# Nanobody variants against a LAGLIDADG domain protein

The target is a homing endonuclease LAGLIDADG domain-containing protein from Bacillaceae.

Target sequence: MFDFLSDFLSSLVGVSTGGLDTKKIDYNIELLKQQGWFKKIYEDEKYHRLFITNRKVRAYLQSRTRVKKIIRSKVAQRKLLILIDQQLKSFKIP

Starting nanobody, numbered sequentially: EVQLVESGGGLVQPGGSLTLSCAASGFSVSDFTMAWYRQAPGKKRELVAGIFSGGYLKYMDSVKGRFTISRDNAKNSVYLQMNSLRAEDTAVYYCATRALDEIGGEPRLVPLWGQGTLVTVSS

All structures and binding effects here are predictions from computer-built interfaces, not measurements.

## CDR3 and the target helix

Should L100V be avoided, given that the binder's L100 rests against target R78 and L81? No, it boosts predicted binding. V100 keeps both contacts, and binder R98 and L109 gain packing against target D85, although binder T33 loses a hydrogen bond to it. The shorter side chain may let the loop settle closer to the helix. This mutant becomes the reference, the best design so far, on which changes are made and judged.

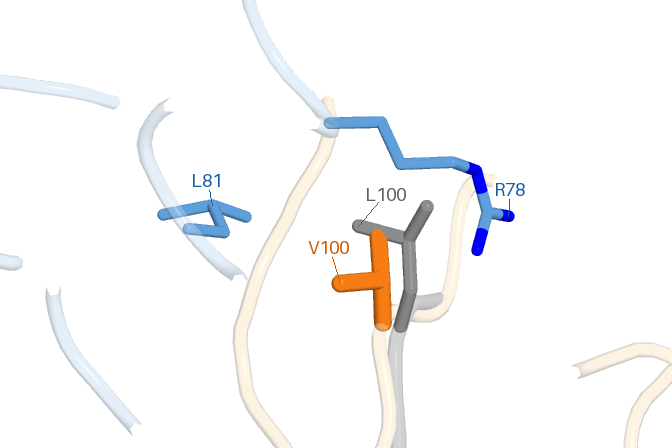
L100V beside target R78 and L81, with the old side chain gray, the new one orange and target residues blue. Dashes in these pictures mark polar contacts in a single prediction; the text counts only contacts that most of the models share.

Binder R98 forms a salt bridge with target D85, hydrogen-bonds to the backbone of S90 and K92, and touches L88 and I93. Is the R98I mutant a stronger binder? No, it is predicted to be far weaker, and no reliable bound arrangement emerges. Isoleucine's side chain offers neither charge nor hydrogen bonds, which probably explains the loss.

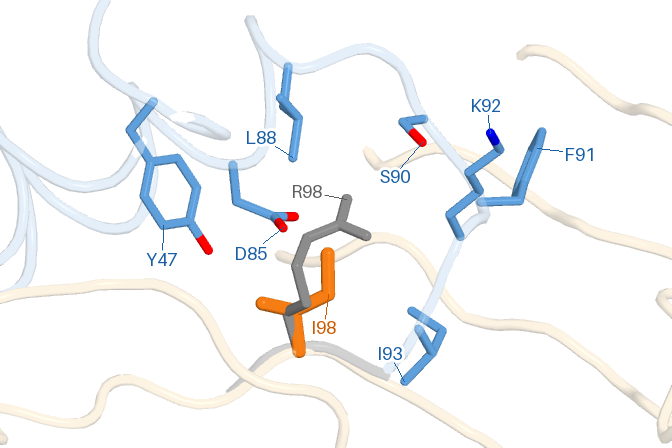
R98I laid onto the reference pose, near target D85, S90, K92 and I93.

Binder L109 sits against target Y47, L81, I84 and D85. Does L109F reduce the binder's hold? Yes, the modelled hold is reduced. The ring also reaches target I41, and binder T33 and R98 gain hydrogen bonds to target D85, but binder V100 loses its packing on target R78 and L81. The extra bulk seems to displace another part of the loop, and leucine stays.

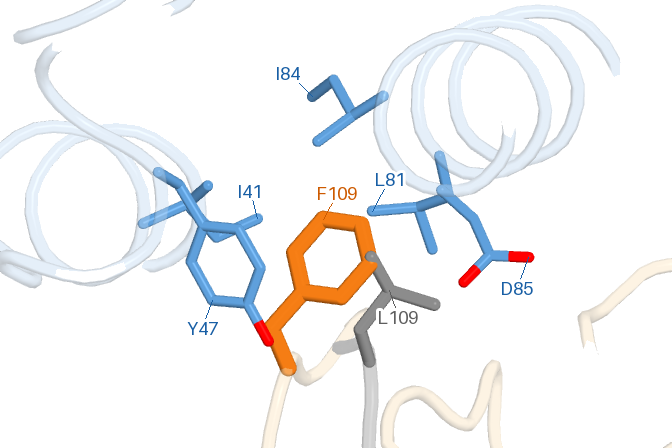
L109F among target I41, Y47, L81, I84 and D85.

## CDR2 and the CDR3 flank

In CDR2, binder F52 lies along target K89, S90 and F91. Should F52V be avoided? Not necessarily; the prediction is neutral. V52 touches only target F91, and binder R98 loses its packing on target L88, suggesting that the lost contacts contribute little. The reference keeps F52.

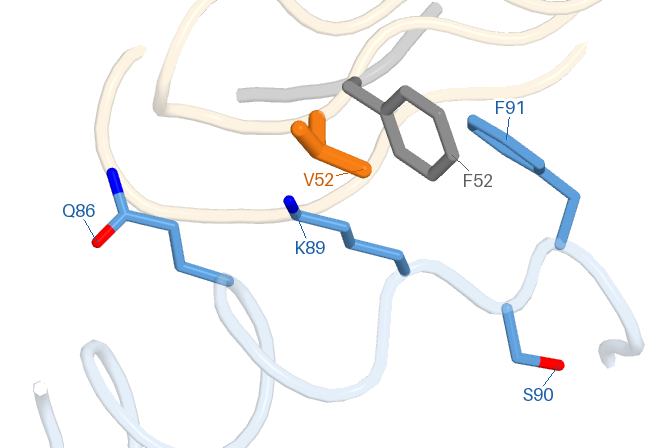
F52V with target Q86, K89, S90 and F91.

Is L109R, which replaces the leucine against target Y47, L81, I84 and D85, a stronger binder? No, computed binding is far weaker. The mutant cannot be placed on the target with confidence. Although target D85 is nearby, this largely hydrophobic patch probably cannot accommodate a long, charged side chain.

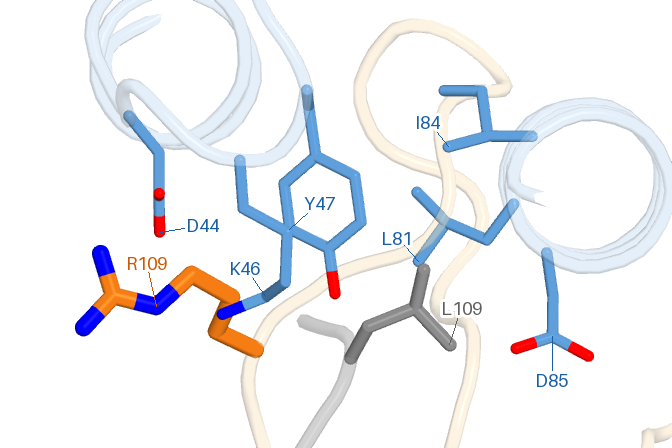
L109R laid onto the reference pose, near target Y47, L81, I84 and D85.

Binder K58 contacts target F91, binder V100 meets target R78 and L81, and binder R108 only grazes that same L81. Does K58L+V100Y+R108I loosen the hold? Yes, the predicted hold is greatly reduced, leaving no trustworthy complex to inspect. Tyrosine may crowd a site where valine outperforms leucine, but the effects of the three changes cannot be separated.

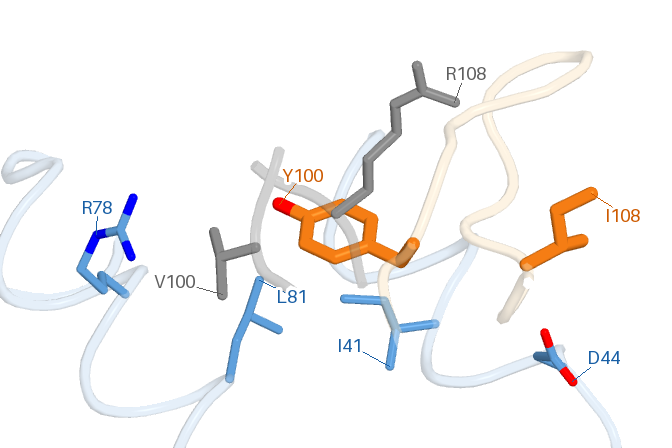
V100Y and R108I laid onto the reference pose, with target I41, D44, R78 and L81.

Binder Y56, in CDR2, makes only glancing contact with target F91. Should Y56S be avoided? No, it improves computed binding. S56 has no consistent target contact, and binder Y37 loses its hydrogen bond to the backbone of target I93, so the contacts do not explain the gain. Y56S joins L100V in the reference.

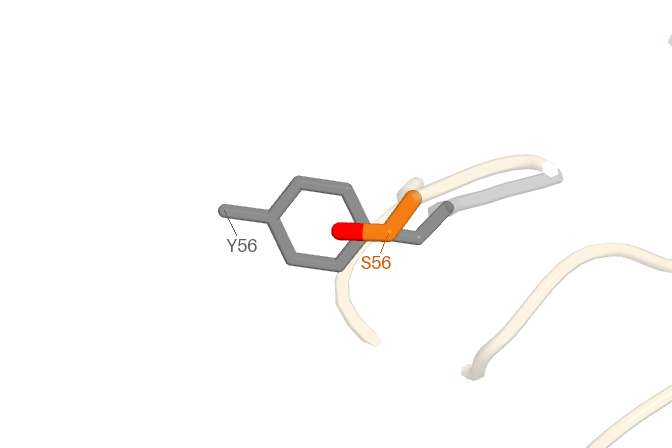
Y56S, with no target residue near enough to draw.

## Around the target's C-terminal tail

At the base of CDR3, binder A96 sits against target I93. Does the A96V mutant bind more strongly? No, it is expected to be weaker. V96 still touches target I93, but target P94 loses its packing with binder P111 and its backbone hydrogen bond with binder W113. The added bulk may nudge the end of the tail out of place, and alanine stays.

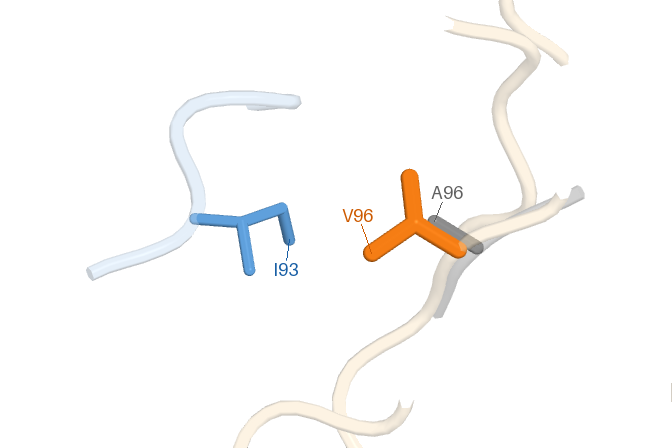
A96V next to target I93.

Does F52Y, which adds a hydroxyl to the ring lying along target K89, S90 and F91, reduce the hold? No, the modelled hold is essentially unaffected. Y52 hydrogen-bonds to the backbone of target K89 and still touches K89 and F91, but no longer S90. The new bond may merely replace one to water. The change is not kept.

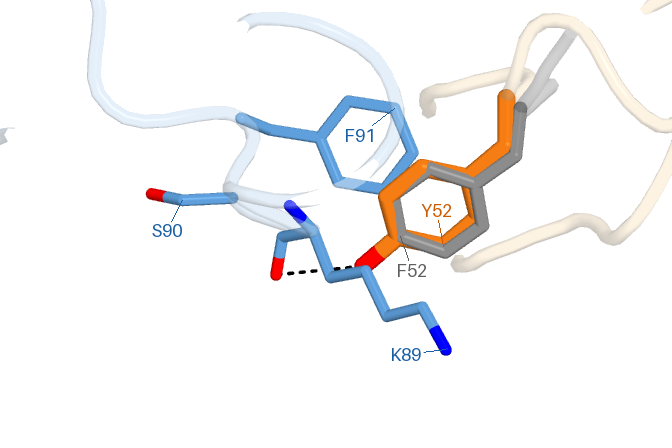
F52Y beside target K89, S90 and F91.

With binder F52 still against target K89 through F91, binder R108 skims target L81 and binder P111 rests on target P94. Should F52Y+R108K+P111V be avoided? Yes, predicted binding drops sharply. The new residues keep most of those contacts, but binder A96 leaves target I93, binder R98 loses its bond to target K92, and binder L109 leaves target D85. Since F52Y alone is neutral, suspicion falls on the other changes or on the combination, perhaps through a reshaped CDR3.

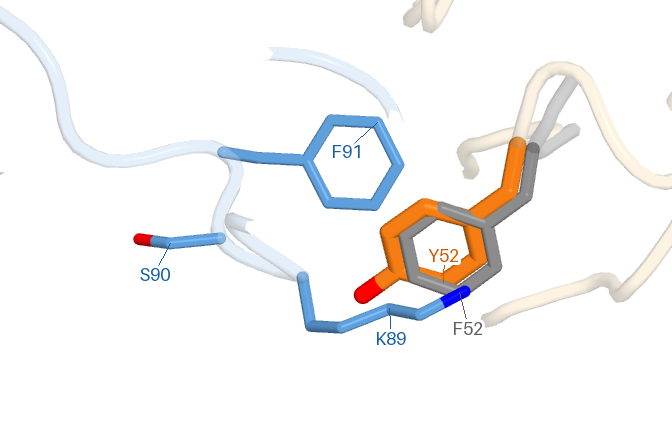
The F52Y change of this mutant, with target K89, S90 and F91.

## CDR1, CDR2 and the CDR3 tip

Binder F32, in CDR1, touches target I82 and D85; binder F52 lies along target K89 through F91; and binder P107 meets target W37 and Q77. Is F32R+F52S+P107L a stronger binder? Yes, it is predicted to be stronger. R32 hardly reaches its site and S52 keeps only target F91, while L107 spreads across target K74, Q77 and R78.

Hydrogen bonds also form from binder D31 and Y37 to target Q86 and I93 respectively, while binder T33 loses its backbone bond to target D85. Leucine may suit the nonpolar stems of the helix's long side chains, but no single change can take the credit. All three enter the reference.

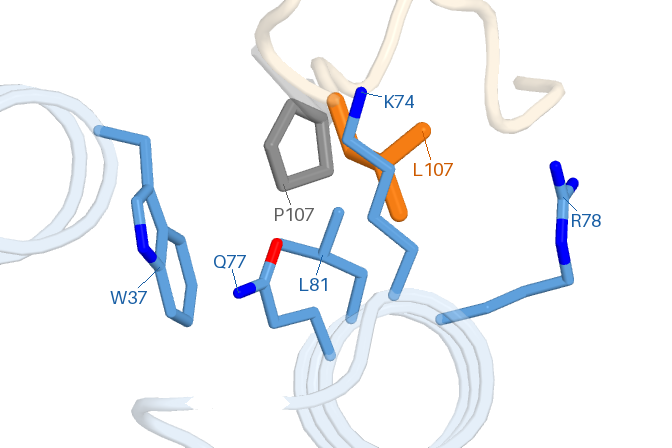
P107L among target W37, K74, Q77, R78 and L81.

Binder G50, in CDR2, scarcely reaches target F91. Does G50D weaken the hold? Yes, the computed hold is much reduced. D50 touches target F91 and hydrogen-bonds to its backbone, but binder S52 and K58 lose that residue, and binder A96 loses target I93. Burying a charge in space that the aromatic ring needs probably costs more than the bond returns.

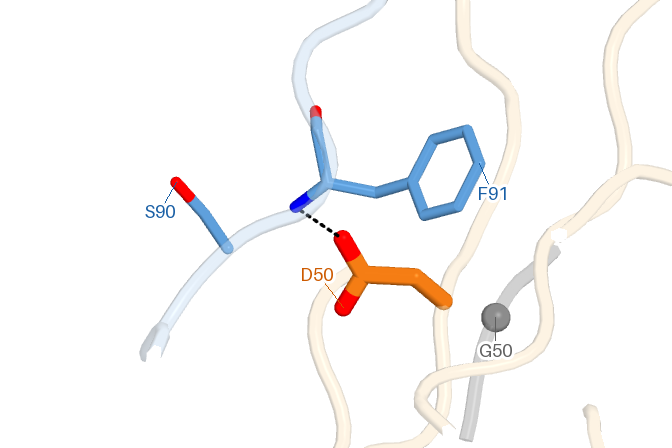
G50D beside target S90 and F91.

Binder R32 only brushes target I82 and D85. Should R32L be avoided? Not necessarily; it is neutral in the prediction. L32 makes just a faint contact with target D85, so the positive charge here appears dispensable. The reference keeps R32.

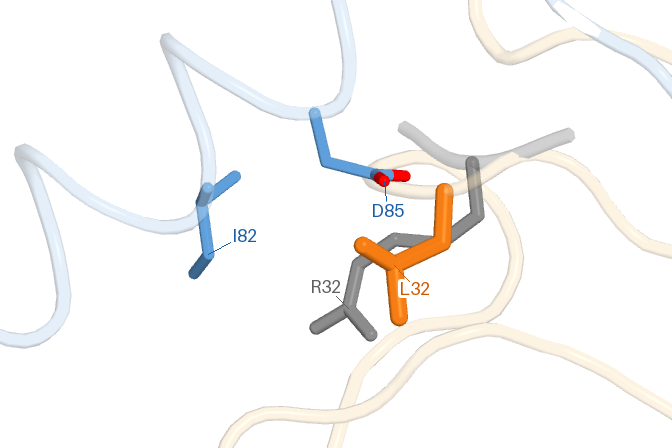
R32L with target I82 and D85.

## Along the CDR3 loop

Binder R108 has only marginal contact with target L81. Is the R108E mutant a stronger binder? No, it is predicted to be much weaker. E108 is just as marginal, yet binder R98 loses packing on target I93, binder V100 its backbone bond to target R78, and binder E102 its packing on target K74. Arginine may support the loop's shape. That would also fit the mutants carrying isoleucine or lysine here, though both include other changes.

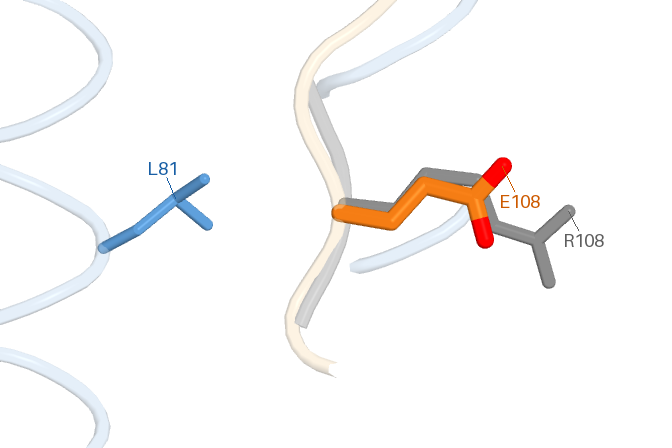
R108E near target L81.

Does L109S, at the leucine now against target Y47, L81 and D85, reduce the hold? Yes, the expected hold falls steeply, and no dependable binding geometry is found. Serine is probably too small and polar to cover the patch. Together with the phenylalanine and arginine results, this suggests a need for a medium-sized hydrophobic side chain.

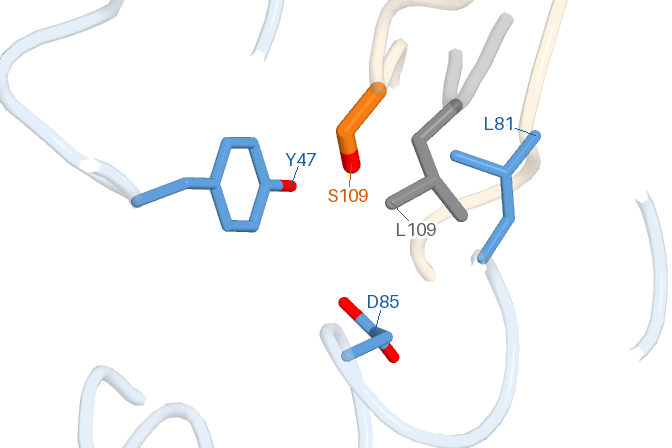
L109S laid onto the reference pose, with target Y47, L81 and D85.

Binder R98 still pairs with target D85, touches I93 and bonds to the backbone of S90 and K92. Should R98H be avoided? Yes, predicted binding drops heavily, and the binder's placement becomes uncertain. Histidine is shorter and mostly uncharged, so, like isoleucine, it probably cannot bridge the target's helix and tail.

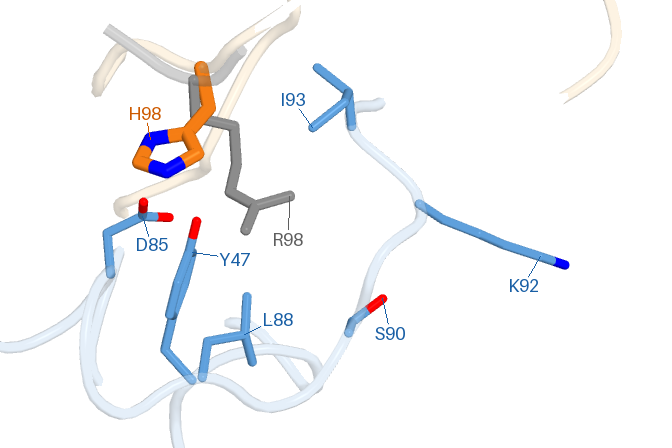
R98H laid onto the reference pose, near target D85, S90, K92 and I93.

## The whole interface

The best design of the series carries F32R+F52S+Y56S+L100V+P107L. It is predicted to bind far better than the start, and its interface is modelled with confidence.

Its sequence: EVQLVESGGGLVQPGGSLTLSCAASGFSVSDRTMAWYRQAPGKKRELVAGISSGGSLKYMDSVKGRFTISRDNAKNSVYLQMNSLRAEDTAVYYCATRAVDEIGGELRLVPLWGQGTLVTVSS

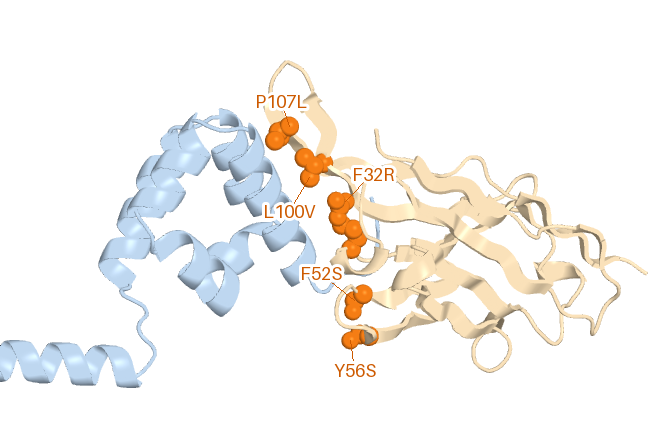
The final complex, with the target pale blue, the binder pale orange and side chains that differ from the start as orange spheres.

The predictions favor a binder whose CDR3 grips both the target's last helix and its tail. They call for arginine at binder position 98, linking target D85 to the tail's backbone, and leucine at 109, against target Y47 and L81. They prefer compact valine at binder 100 and small residues beside the tail: alanine at 96 for target I93, and glycine at 50 for target F91.

Serine is favored over tyrosine at binder 56 for unclear reasons, while leucine at 107 is supported only as part of a combination. Binder positions 32 and 52 tolerate varied side chains.

The predictions argue against replacing binder R98, putting a bulky, charged or small polar residue at 109, enlarging 96, or placing an acid at 50 or 108. Those last two positions hardly touch the target, so sparse contact does not mean that a residue is free to change.